# Tuning an antibody Fv against ribosomal protein uL24

This site asks a binder to handle two kinds of chemistry at once. Basic and acidic side chains sit around a short alanine and glycine stretch that offers little beyond backbone and methyl groups, so charge pairing has to coexist with a close fit. The target is the large ribosomal subunit protein uL24 from Candidatus Uhrbacteria. All structures and outcomes here are computed predictions, untested by experiment.

Target sequence: MTIKTGDNVKILLGKDRGKVGKVVQIFPAYQKVVVEGLNMMKKHLKKRGKQAGKKIEYASPMHISNVALVGKDGKTAGRIGVSTTEKDGKIHKHRVLRHAGAEEVIE

Starting Fv: VH: QVQLVQSGAEVKKPGESLKISCKGSGYTFTNNDIGWVRQKPGKGLEWVGIIDLEDGDTRYSPSFQGLVTFSADKSSSTAYLQWSSLQASDTAIYYCARLIDDLDPDSKEVWGQGTTVTVSS VL: QSVLTQPPSASGTPGQRVTISCSGGSSDIRRYAFNWYQQLPATAPKLLIYNNDERQSGVSDRFSGSKSGTSASLAISGLQSVDEADYFCAAGEIANFTFLFGGGTKLTVL

Here is the predicted structure of the unmutated complex.
């Protein structure tokens, strides 16, 4: 999974479409991410004994197909690619953002 | 079918203002950025800059910063390139292009036919 | 402003494979993706290849792109007379969203 915690992503579908947020948690096995403050859901916790039921809000995980990596400008969304460089005879791989024929290294 | 149709050829004198247009059809106009490219007579291609049609953000090549202005009218699906004071060195063909969207596998880069601008005294 | 260098001309005969090179001349160009454009006489450019080796939808598979270090190449296999055109490489940077274009290569089909 190429999206990492700390990346900025743009939401592609749903009520938050077009908004940008920071990835705070990843779930590689499910191909999902949690984006800070986005995809907020409400859950009613059932009454338990003498405690009254209550509503909570949480940032629900969303599938990586519904987000796009955002560049250092905090705005340009694009597709993740991999670029390689050679240093001291060793090959190093870097994530890159690609948009409209332009590229930016994302570490 | 996606098309970009540009306004007709212009003959101007130095110091005059000019606004040329690029009308998109066959797609949702704000879904893609519009880039502007200049080609002087007998020369290669030069990047002028880009406008993000969703929020109106513009980014100009350093060579054109302060010399041109991009704008758009979403209601008419038209992007504009304008000069406040033309120079003879602005003589060229100006293209608009709908840039590829890497997140859409069916996206294609589409170019207008070009607007020839001639600036002479 | 950096320069992308292309040979000013290239030629081949029908059926041959022709390559057109593009070089940035510095290690900084390694971080850029290369794009290739075809410009037929008196027409707008047409994107053939983007992101080094991705063919735009609808472009013949006779066209292919590659990158090695600071150099990029456009290859045209099975050369045809309709391939006679100017070919431009380009490299784009997201930070200021700018493109550099090569000077172009005029391809002649003999």

Binder residues are labelled HC (heavy chain) or LC (light chain), and unlabelled residues belong to the target. Numbering runs sequentially along each chain. Each round is compared with the baseline, the best design so far.

## Round 1

HC D55E + HC L99N + LC G92Y sends predicted affinity sharply down, leaving no reliable pose. In the baseline, HC Asp55 forms a salt bridge with Lys75, HC Leu99 rests against Ala100, and LC Gly92 makes a backbone hydrogen bond with Glu103. Tyrosine may crowd that backbone pairing, but any of the swaps could be responsible.

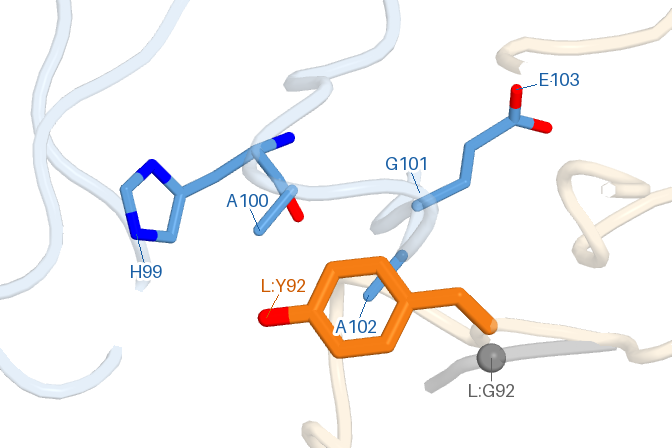
LC G92Y is overlaid on the earlier pose beside His99 through Glu103, with the old side chain gray, the new one orange and target residues blue. Here and below, any dashes link polar atoms that lie close in one sampled model; the text follows the consensus of the predictions, so the two can differ.

## Round 2

Should the binder carry HC D55P + LC I94R + LC F97M, its affinity is expected to fall steeply. The model cannot place it with confidence. LC Ile94 normally nestles among Thr76, Leu97, Arg98 and Ala102 through Glu104, while LC Phe97 covers His99 and Ala102. Putting a charge into that packing may be costly, as may losing the acid facing Lys75.

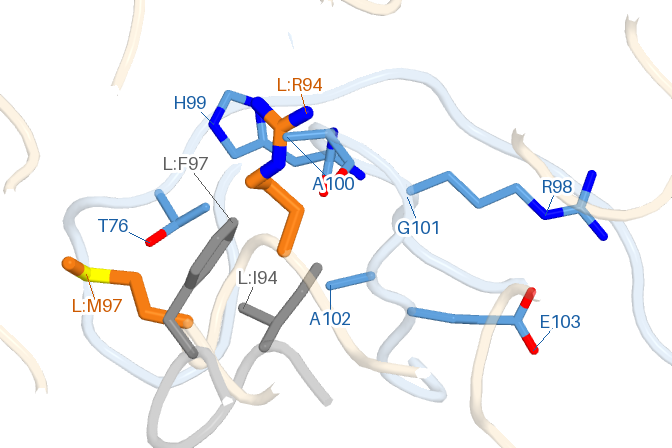
LC I94R + LC F97M is overlaid on the earlier pose near Thr76 and Arg98 through Glu103.

## Round 3

Predicted binding after HC D55N + HC D102S + LC Y32L is much weaker, and the docking is uncertain. HC Asp102, in CDR-H3, lies against Arg79 and His99 and hydrogen bonds to the Ala100 backbone; LC Tyr32 only grazes Glu103. Removing two acids that face basic residues plausibly hurts.

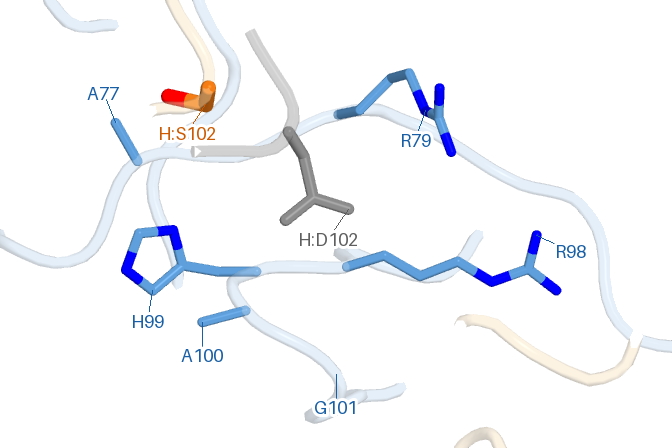
HC D102S is overlaid on the earlier pose near Arg79, His99 and Ala100.

## Round 4

The short version for HC I100Q + HC D102P + LC N52W: likely far worse binding. No dependable pose emerges. Glutamine makes the nonpolar contact with Ala100 more polar, proline removes an acid and constrains CDR-H3, and tryptophan adds bulk where LC Asn52 just brushes Arg98. Their effects cannot be separated.

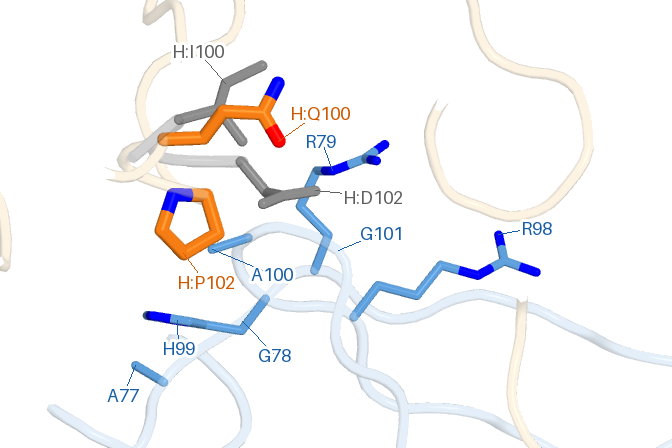
HC D102P + HC I100Q is shown near Arg79, His99 and Ala100.

## Round 5

It seems that HC D102E + LC R31N is unfavorable to predicted binding. The longer HC Glu102 gains a salt bridge with Arg79 and hydrogen bonds to the Gly101 backbone, while LC Asn31 stays peripheral. However, LC Asn35 loses its packing against Gly101, LC Ile94 loses Arg98, and HC Arg59 approaches the like-charged Lys75. Those costs may outweigh the new bridge.

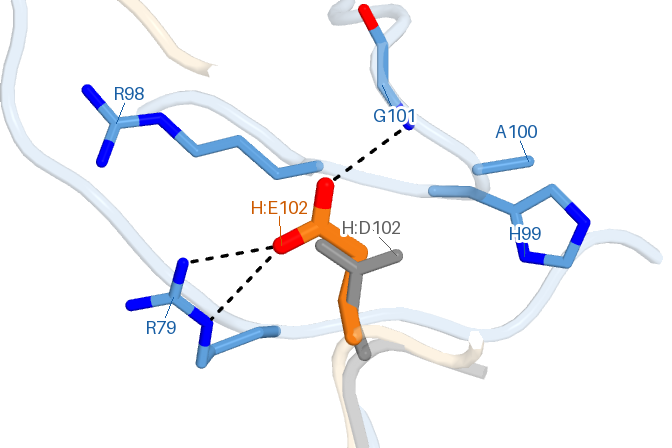
HC D102E is shown with Arg79 and Arg98 through Gly101.

## Round 6

For the binder carrying HC L99F + HC L103F + LC I94T, modelled association is strongly disfavored, with no convincing placement. HC Leu103 normally fits against Ala68, Gly78 and Arg79. Rigid rings may not fit where the two leucines do, and threonine offers less nonpolar surface than LC Ile94.

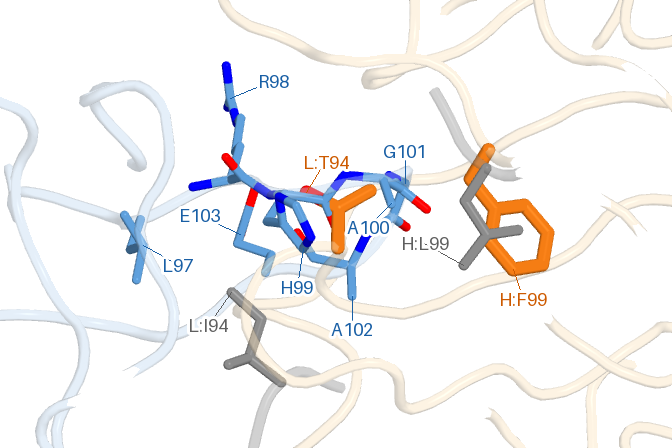
LC I94T + HC L99F is overlaid on the earlier pose beside Leu97 through Glu103.

## Round 7

LC G92S alone brings a large drop in predicted affinity, and the pose becomes unreliable. Since the glycine pairs its backbone with that of Glu103, I infer that this part of CDR-L3 either lacks room for a side chain or needs glycine's conformational freedom.

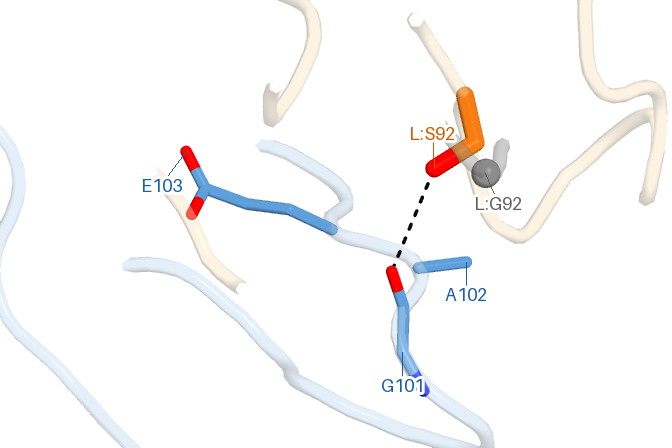
LC G92S is shown beside Gly101, Ala102 and Glu103.

## Round 8

With LC F99W, affinity is predicted to fall a long way. LC Phe99 lies against Gly101, where the missing side chain lets a ring approach the backbone. The variant has no trustworthy pose, which suggests that the larger indole does not fit.

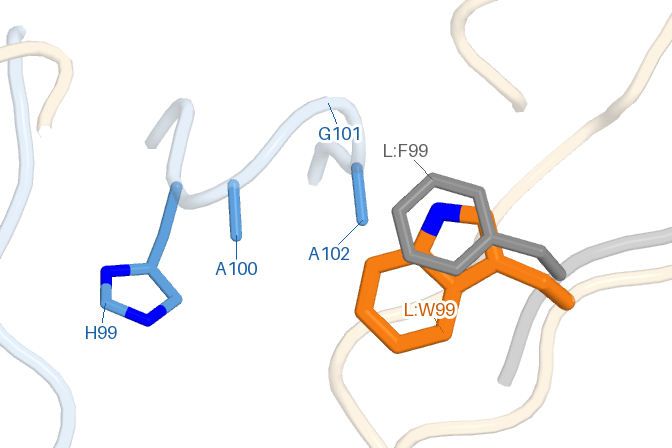
LC F99W is shown beside His99 through Ala102.

## Round 9

Predicted binding after HC D57S + HC D102E + LC I94L is stronger. HC Ser57 replaces a salt bridge to Lys75 with a hydrogen bond, and HC Glu102 again bridges to Arg79. LC Leu94 keeps the backbone bond to Glu103 but trades Thr76 and Arg98 for His99, while LC Arg31 gains contact with Val105. No single swap can yet take the credit, and all three enter the baseline.

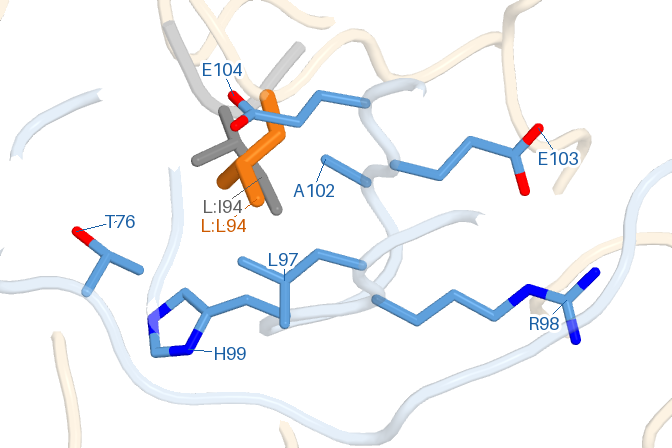
LC I94L is shown with Thr76, Leu97, Arg98, His99 and Ala102 through Glu104.

## Round 10

Retried on the new baseline, LC G92S likely means worse binding. This time there is a pose to read: serine hydrogen bonds to the Gly101 backbone and touches Ala102, but the pairing with Glu103 disappears. LC Arg31, LC Ala33 and LC Phe99 also lose contacts, so even a small side chain appears to unseat its neighbors.

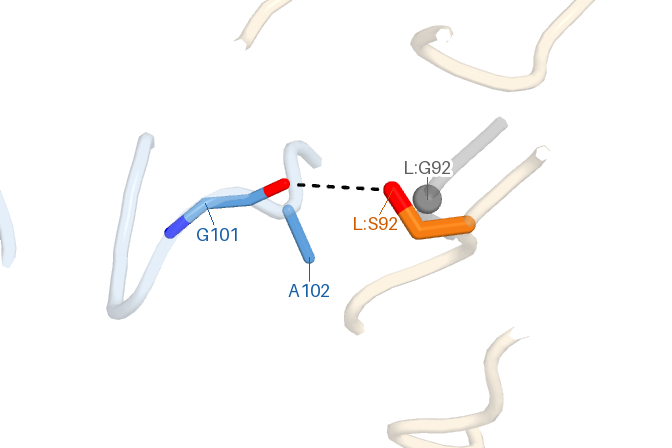
LC G92S is shown beside Gly101 and Ala102.

## Round 11

The reversion LC L94I appears highly unfavorable to predicted binding, and the model no longer settles on a pose. Leucine therefore matters in this background, perhaps because branching farther from the backbone suits the surface between Leu97 and Glu104. Isoleucine docks in the starting design, so the preference seems to depend on context.

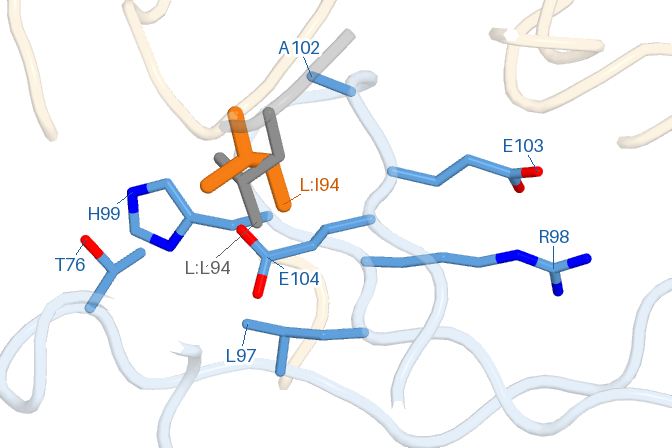
LC L94I is shown with Leu97, His99 and Ala102 through Glu104.

## Round 12

For HC R59H + HC L103W + LC Y32M, predicted association falls far below the baseline, without a credible pose. HC Arg59, originally paired with Asp73, has no persistent contact by now, and LC Tyr32 is marginal. That makes tryptophan crowding Ala68 and Gly78 my main suspect, though it is not tested alone.

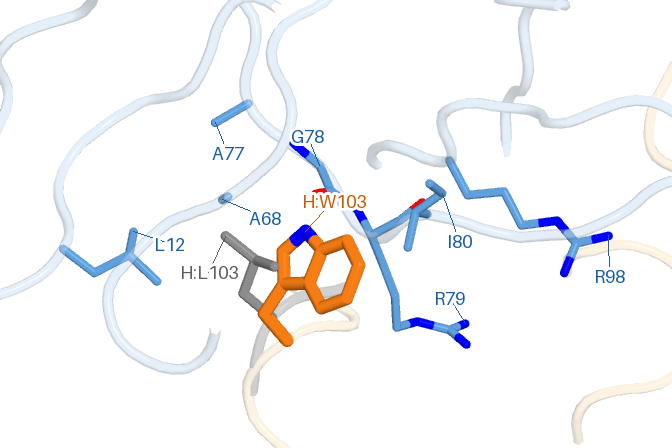
HC L103W is overlaid on the earlier pose near Ala68, Gly78 and Arg79.

## Round 13

HC D55G lowers predicted affinity sharply. The salt bridge with Lys75 dwindles to a glancing contact, and HC Ser57 loses its hydrogen bond to the same lysine. LC Ala33 and LC Leu94 also lose contacts, although HC Asp33 gains packing against His99. The carboxylate appears to anchor CDR-H2 and help position the whole Fv.

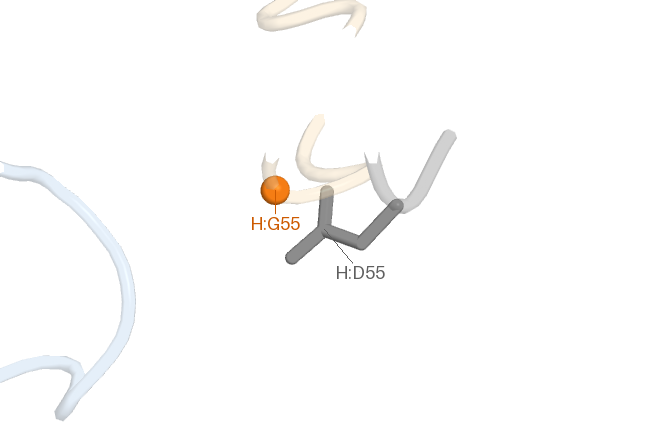
HC D55G is shown with the old binder overlaid on the new pose and no target residue near enough to draw.

## Round 14

Given HC D33E, the binder's affinity is expected to rise. This CDR-H1 residue keeps its hydrogen bond to His99 and now also leans against it. The extra methylene probably adds contact while preserving the polar interaction. The swap joins the baseline.

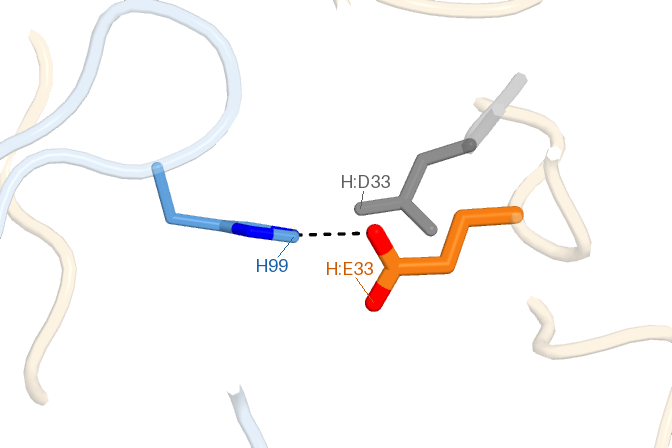
HC D33E is shown beside His99.

## Round 15

Modelled binding after HC E109F + LC R31N is stronger. LC Asn31 sits against Val105, where the arginine only skims Glu103. HC Leu103 gains Ala77, while HC Glu102 loses its salt bridge with Arg79. HC residue 109 has no lasting target contact before or after, so the contacts do not fully explain the gain. LC R31N also belongs to the losing pair in round 5, which cautions against crediting it alone. Both swaps carry forward.

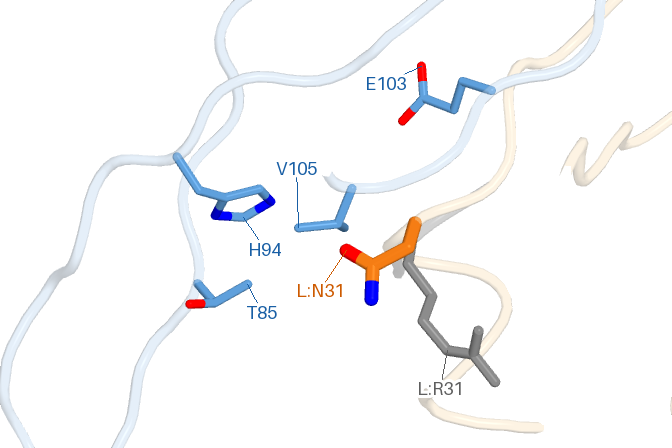
LC R31N is shown with Thr85, His94, Glu103 and Val105.

## Round 16

The verdict on LC L94I + LC F99I is likely much worse binding, with no secure pose. Isoleucine at LC 94 repeats the loss of round 11 and may be enough by itself. Removing the ring that covers Gly101 and Ala102 could add to the damage.

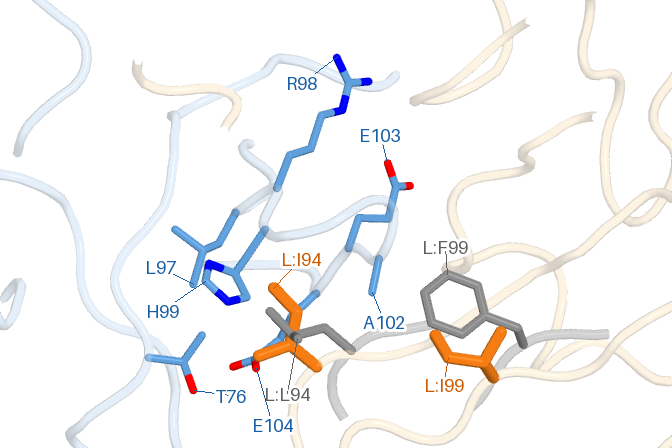
LC L94I + LC F99I is shown near Leu97, His99 and Ala102 through Glu104.

## The resulting design

The best design comes from round 15 and carries HC D33E + HC D57S + HC D102E + HC E109F + LC R31N + LC I94L. It is predicted to bind far better than the start, with a confidently modelled interface.

Final Fv: VH: QVQLVQSGAEVKKPGESLKISCKGSGYTFTNNEIGWVRQKPGKGLEWVGIIDLEDGSTRYSPSFQGLVTFSADKSSSTAYLQWSSLQASDTAIYYCARLIDELDPDSKFVWGQGTTVTVSS VL: QSVLTQPPSASGTPGQRVTISCSGGSSDIRNYAFNWYQQLPATAPKLLIYNNDERQSGVSDRFSGSKSGTSASLAISGLQSVDEADYFCAAGELANFTFLFGGGTKLTVL

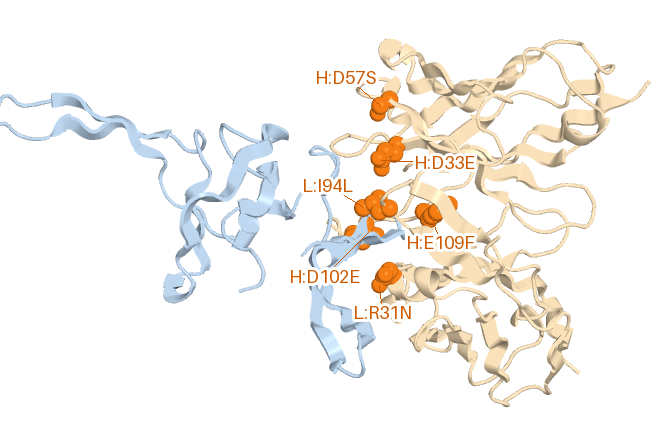
The final complex is shown with the target pale blue, the binder pale orange and side chains that differ from the start as orange spheres.

## What this target wants

The predictions favor a close fit along Leu97 through Glu104. In CDR-L3, that means LC Gly92 and LC Leu94 pairing with the Glu103 backbone, and LC Phe97 and LC Phe99 covering His99 through Ala102. HC Leu99 and HC Ile100 supply aliphatic contact with Ala100, as HC Leu103 does around Ala68 and Gly78.

Around that core, the models favor acids facing the basic residues. Lys75 is held by HC Asp55, together with HC Asp52 and HC Ser57, and Arg79 pairs with LC Glu54. Glutamate at HC 33 suits His99. HC Glu102 hydrogen bonds to the Ala100 and Gly101 backbone, though its benefit is never isolated.

The clearest predicted liabilities are a side chain at LC 92, tryptophan at LC 99, a return to isoleucine at LC 94, and glycine in place of HC Asp55. Aromatic bulk at HC 99 or HC 103 also looks risky, but that evidence comes only from combined swaps.